Designing a minibinder against a bacterial cysteine-rich CPCC domain-containing protein

The site on this bacterial cysteine-rich CPCC domain-containing protein mixes clusters of carboxylates with arginines, aromatic rings and exposed loop backbone. A binder must cover the nonpolar surfaces while compensating the charged and polar groups for the water it displaces. No binding measurements enter this account; every structure and outcome is a prediction.

Target sequence: MTRDEAIRHLVQRDLAGLSSKERSSLLLDWWSIDADDPQYNGLPDLLKLLISRFDEPDDPTKPVYDPLLKIALAYKYTGVINAYLQNQTALLGWDETIEGDVEAMVACPCCGYRSLQERGAYDICHVCFWEDDGTTDSERISGPNHMTLGEAQRNFRRIGAVTEAFRRYVLPDG

Starting binder, a three-helix design of 79 residues: MFPYASPEELVEELEEELPSMTKEKLKKIMKKKIKLIKRTIRQFRHEDNPTDDDVEDFINYIEYEILFIEVLLEYYLEK

Computed backbone of the complex, before any changes:
Amino acid sequence: MTRDEAIRHLVQRDLAGLSSKERSSLLLDWWSIDADDPQYNGLPDLLKLLISRFDEPDDPTKPVYDPLLKIALAYKYTGVINAYLQNQTALLGWDETIEGDVEAMVACPCCGYRSLQERGAYDICHVCFWEDDGTTDSERISGPNHMTLGEAQRNFRRIGAVTEAFRRYVLPDG
Amino acid sequence: MFPYASPEELVEELEEELPSMTKEKLKKIMKKKIKLIKRTIRQFRHEDNPTDDDVEDFINYIEYEILFIEVLLEYYLEK
């Protein structure tokens, strides 16, 4: 199966397992999606309208929000190696190899996972939540993260995230 | 007892990085910051029983991000 097919299966599993609170958190995180985001054009017109008219979703359990939740869940698989995808789809009953190139990602300086599109773009690592300002000096304070890179690295080793506040977003086995 | 970045630290960091950024990159970062502010506001609106310190931390975080955007805009307009 392709990477896209494998990720779709895993996203369906993950979607079915979301609590109401988890649905709400993901929808609030992703409610600012717009035409600058590649996945936006694939959203149903009704959902695009809701995002444009309202500041936040009303009832996170409504199925109308499922397409946005699928985007949010799929994003976490960006840059994930094919061996991991195969392991996970095998648990669902697919005994197939995964075909396709892994997305070209660079290592986050905090956690080491290949989670960033590029360095210095102020993207937030989805594994450890480091906001990457391009810092390379572990003793220099990073403004966006309010600590040094060295402090962030020590926090990641201790709790799996840059700060305690982001711990709930850490993926198991990044 | 935590903001970690003061205005002085922000200006110092940005003066080292921003002169080399293109207009396109500056605009992209400003858009990312706006989305992050909106996301933070939505998440805080749903916090259970925030303390006075939680509210103060939220205000300080939002003020920091607005200052960051103001500095990015100044560099954008100078290019």

Each mutant is made from, and compared with, the best design so far, called the incumbent. Target residues are identified as such, and all others belong to the binder.

1. With M1G and K33E in place, the binder is predicted to bind far better. G1 grazes target E164, while E33 replaces a salt bridge to target E131 with an apparent repulsion. The binder shifts, bringing F2 against target N155 and letting Y4 pack on target M147 and hydrogen-bond to target T163. The new seating may outweigh the lost bridge, but neither mutation can be credited alone. Both are carried forward.

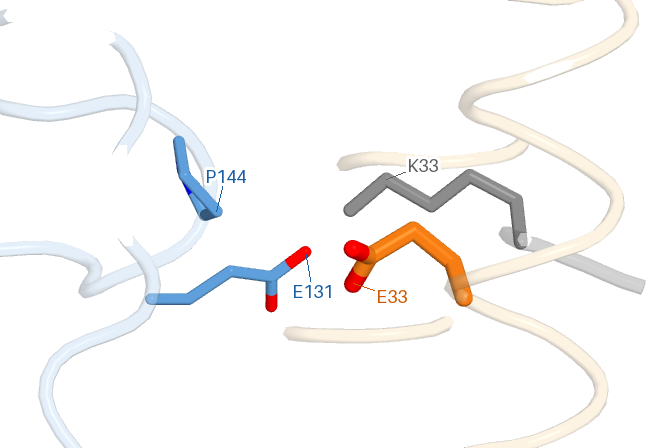
K33E beside target E131 and P144, with the old side chain gray, the new one orange and target residues blue. Only one of the repeated predictions is pictured each time, with dashes for its possible hydrogen bonds; some don't hold up in repeat predictions, and the text doesn't count them.

2. Introduced into the incumbent, Y61V gives a much lower predicted affinity. In helix 3, tyrosine covers target A165 and F166, whereas valine reaches only the latter and is probably too short for this patch. The incumbent stands.

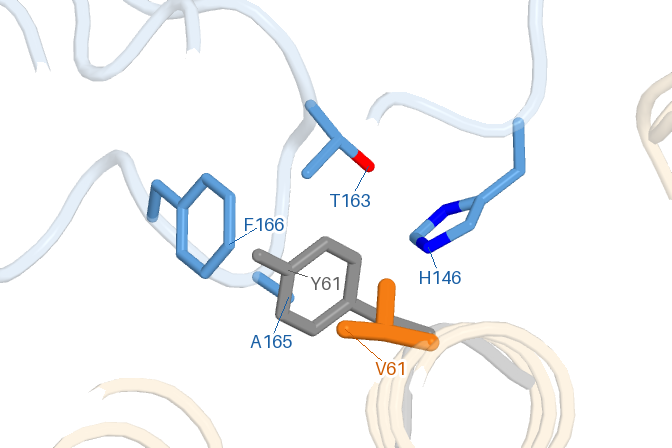
Y61V with target H146, T163, A165 and F166.

3. The E9F/E33N mutant seems, in the model, to bind less strongly than the incumbent. F9 turns a glancing contact with target I141 into packing, and N33 replaces the repulsion at target E131 with a hydrogen bond. Both look favorable locally, but the binder moves and Y4 leaves target M147 and T163, which may cost more. Neither is kept.

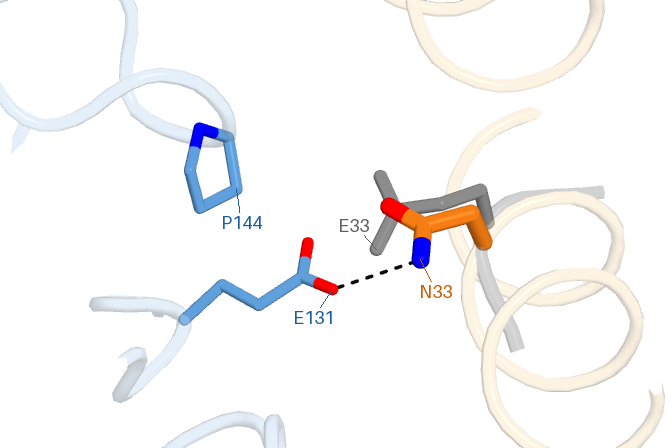
E33N near target E131 and P144.

4. For E65W, the computed verdict is strongly destabilizing for binding. Tryptophan removes a negative charge near target E131 and lies against target F166, but gives up the glutamate's hydrogen bond to target H146. That bond may be worth more than the added packing, and E65 stays.

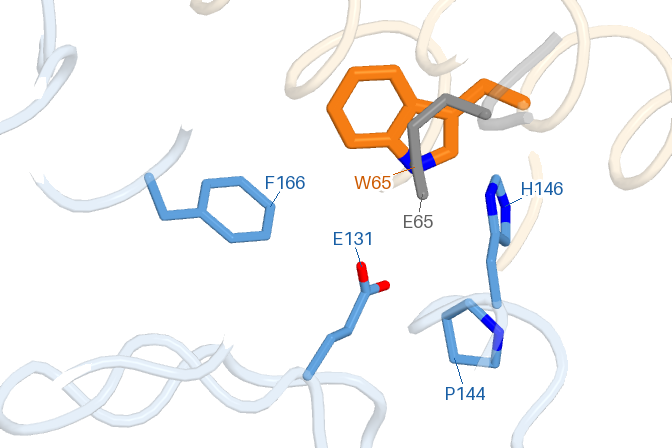
E65W among target E131, P144, H146 and F166.

5. With G1M and F2I in place, the binder is expected to bind far worse. Methionine finds no stable partner, and residue 2 moves from target E151 and N155 to target M147 and T163. Y4 loses its packing and hydrogen bond there, suggesting that isoleucine competes with it. The pair is discarded.

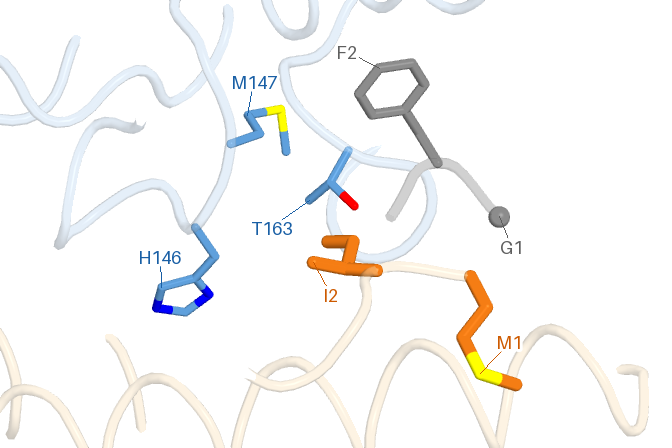
F2I and G1M near target H146, M147 and T163, with the old binder laid onto the new pose.

6. Introduced together, F2I and Y4F severely compromise the predicted affinity. I2 rests on target T163, while F4, lacking the hydroxyl that bonded to that threonine, only brushes target H146. The hydroxyl may matter, but F2I is shared with the previous mutant and could also be responsible. Both are dropped.

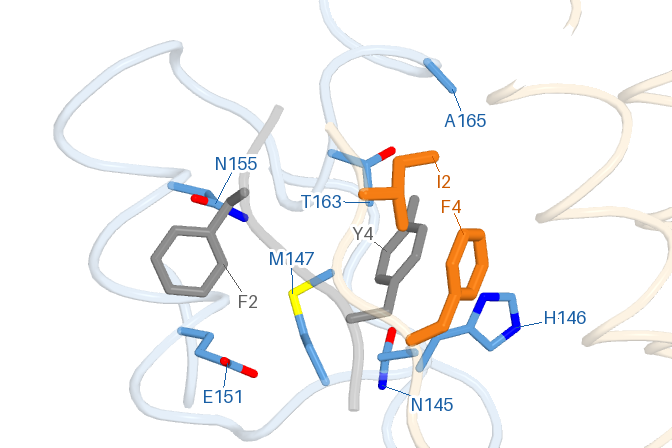
Y4F and F2I with target H146, M147, E151, N155 and T163.

7. It seems from the prediction that E33Y binds much less strongly than the incumbent. Where glutamate faced a like charge, tyrosine hydrogen-bonds to target E131 and packs against target Y122. These contacts do not explain the decline, though Y4 again loses its bond to target T163. E33 remains.

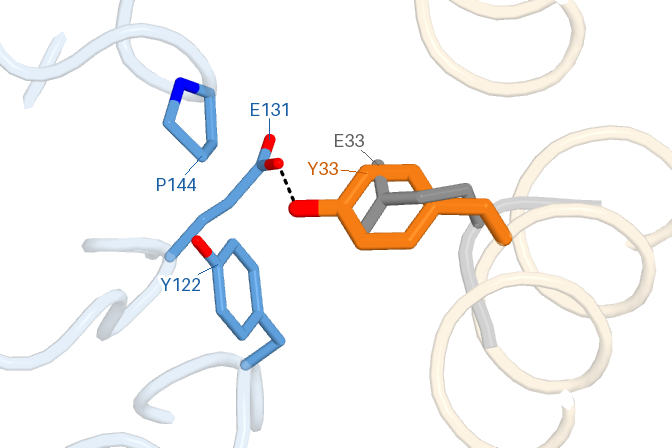
E33Y beside target Y122, E131 and P144.

8. The pair E13Y and K31D is modelled as destabilizing for binding. Y13 spreads over the target loop around G143 and hydrogen-bonds to target Y122 and D133, but forfeits the salt bridge to target R140. D31 turns attraction to target D36 into repulsion. The lost ion pairs plausibly dominate, and the incumbent holds.

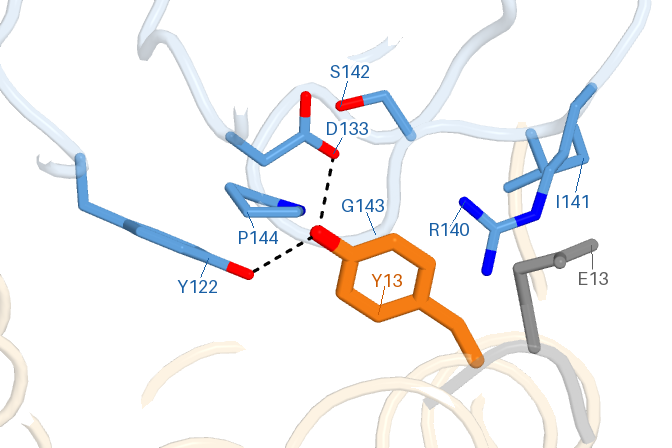
E13Y with target Y122, D133 and the target loop from R140 to P144.

9. With G1H and I29E in place, predicted binding is far worse. No reliable arrangement of the complex emerges, so the new contacts are unknown. Putting a carboxylate where I29 lay against target Y122 could be costly, but the histidine's share cannot be separated. Neither is retained.

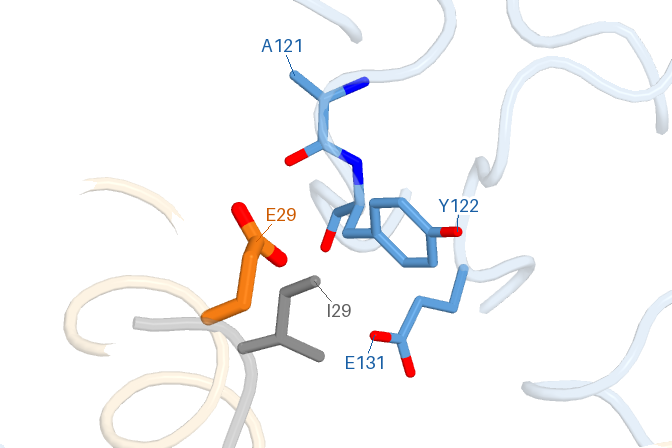
I29E with target A121, Y122 and E131.

10. Introducing G1N and D54S roughly conserves the computed affinity. N1 skims target R158, S54 abandons salt bridges to target R167 and R168, and F2 loses its packing. New contacts of P3 with target M147 and F68 with target H146 may compensate. The incumbent is unchanged.

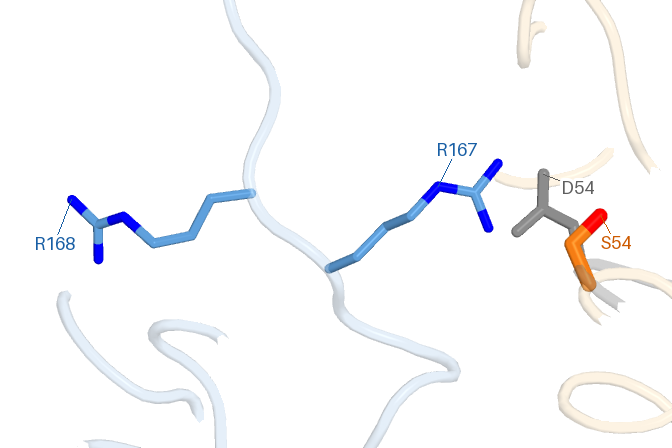
D54S beside target R167 and R168.

11. The E13K/L14I mutant appears, by computation, to bind much less strongly. I14 sits more firmly on target G143 than leucine did, but K13 keeps only target I141, losing the bridge to target R140. A positive charge probably suits that arginine poorly, and the pair is set aside.

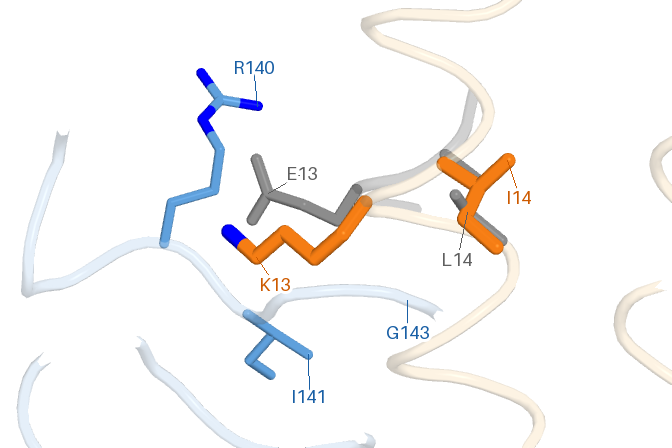
E13K and L14I near target R140, I141 and G143.

12. For E13Y with E65T, the predicted verdict is strongly destabilizing. Tyrosine again trades the bridge to target R140 for loop packing and a hydrogen bond to target D133, threonine loses the bond to target H146, and the binder shifts. This fits a preference for both glutamates without isolating either, and both stay.

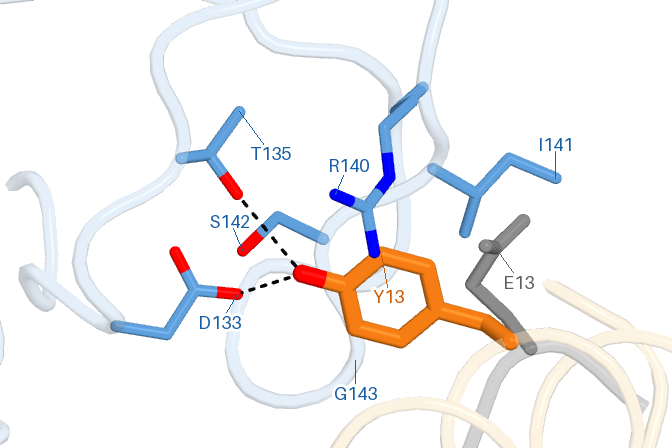
E13Y among target D133, R140, S142 and G143.

13. With K35N in place, the binder is predicted to bind far worse. Asparagine still touches target S32, but is short and neutral, and the salt bridges to target D34 and D37 disappear. This acidic loop appears to need a cation, so K35 is kept.

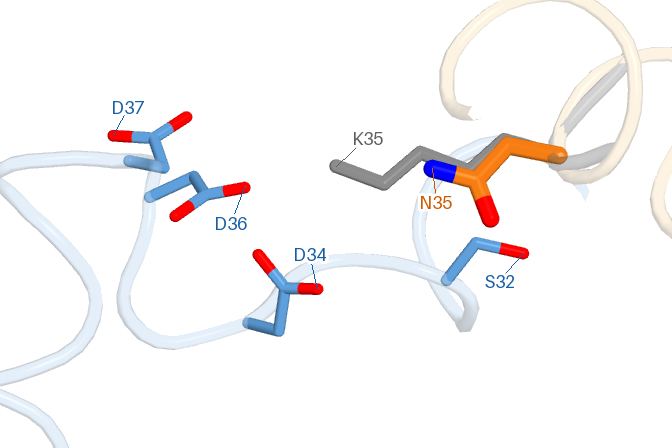
K35N facing target S32, D34, D36 and D37.

14. Introduced into helix 1, L10F sharply lowers the expected affinity. The ring keeps leucine's contact with target G143 and adds target H146, yet F2 loses its packing and Y4 no longer rests on target T163. The extra bulk may unseat the binder's N-terminal loop. L10 remains.

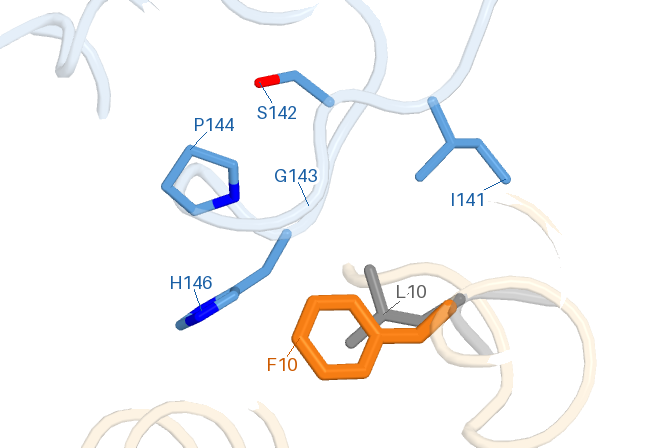
L10F with target I141, G143, P144 and H146.

15. It seems from the model that G1M/E47F binds less strongly than the incumbent. M1 again has no lasting contact. F47 lies against target R167 and Y169 but lacks the glutamate's salt bridge to target R168, and Y4 also loses packing. Either mutation could be responsible, and neither is adopted.

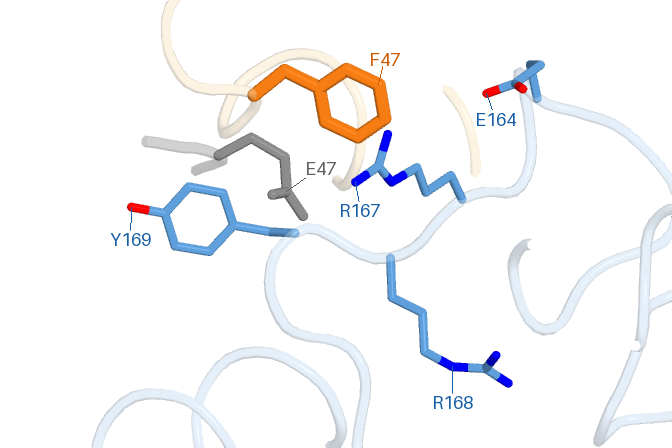
E47F near target E164, R167, R168 and Y169.

16. For L36K, the computed verdict is stabilizing for binding. Leucine hardly reaches target I124 and E131. Lysine packs against the first, forms a salt bridge with the second and hydrogen-bonds to the backbone of target P144. Its hydrocarbon stem and charged tip seem to suit this mixed surface, and E65 no longer sits close to target E131. This mutant becomes the incumbent.

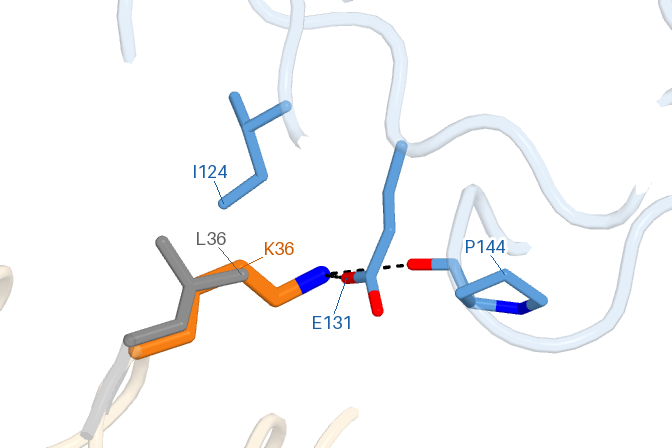
L36K with target I124, E131 and P144.

17. With K36R in place, the binder is expected to bind worse. Arginine preserves the packing and salt bridge and adds contact with target F166, but bonds to the backbone of target F129 instead of target P144. E65 again approaches target E131. Placement of the charge probably matters as well as its sign, and lysine stays.

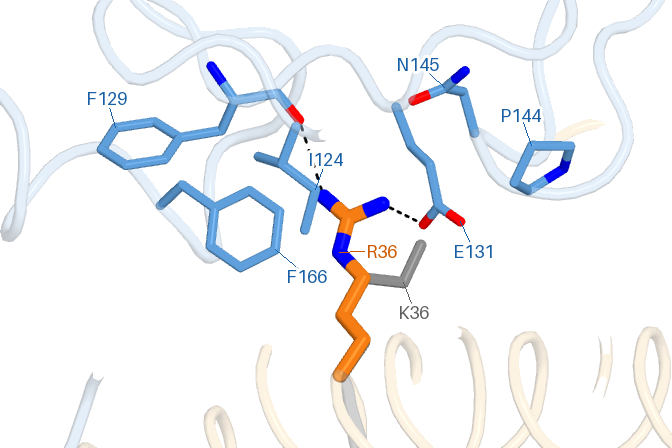
K36R among target I124, F129, E131, P144 and F166.

18. Introduced into the incumbent, E17R compromises the predicted affinity. Arginine replaces repulsion at target D133 with packing and a bond to that residue's backbone. However, the binder shifts and Y4 loses its packing on target M147 and its bond to target T163, perhaps outweighing the local gain. The mutation is rejected.

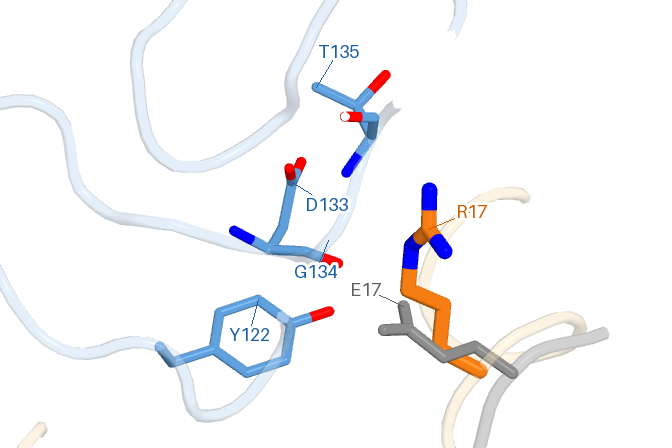
E17R near target Y122, D133, G134 and T135, with the old binder laid onto the new pose.

The best design overall carries M1G, K33E and L36K, and is predicted to bind far better than the start, through a confidently modelled interface.

Final sequence: GFPYASPEELVEELEEELPSMTKEKLKKIMKKEIKKIKRTIRQFRHEDNPTDDDVEDFINYIEYEILFIEVLLEYYLEK

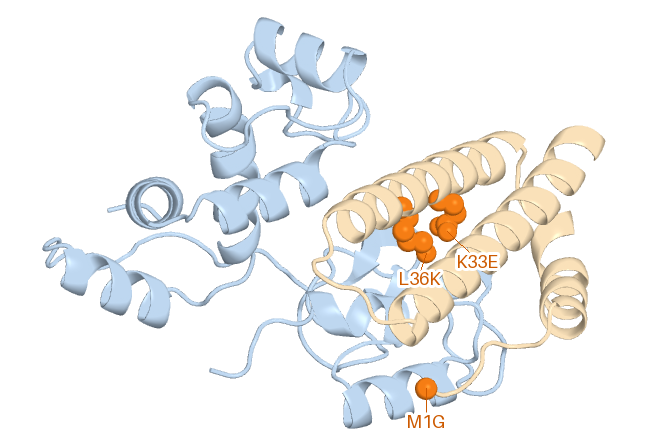
The final complex, with the target pale blue, the binder pale orange and side chains that differ from the start as orange spheres.

The predictions favor cations on helix 2 facing the target's carboxylates, most clearly K35 at target D34 and D37, and lysine in preference to leucine or arginine at position 36, beside target E131. Helix 3 does best with aromatic Y61 over target A165 and F166, and with E65 bonding to target H146. Evidence from paired mutations also supports K31, nonpolar I29, and glutamates at 13 and 47 opposite target R140 and R168.

At the N-terminus, the favored arrangement has G1 and F2, with Y4 bonded to target T163, and it comes with E33 despite the nearby like charge. The predictions argue against added bulk at 10 or 65 and against shortening 35 or 61. They also warn against attractive local contacts at 17 or 33 that come at the expense of Y4's hold on the target.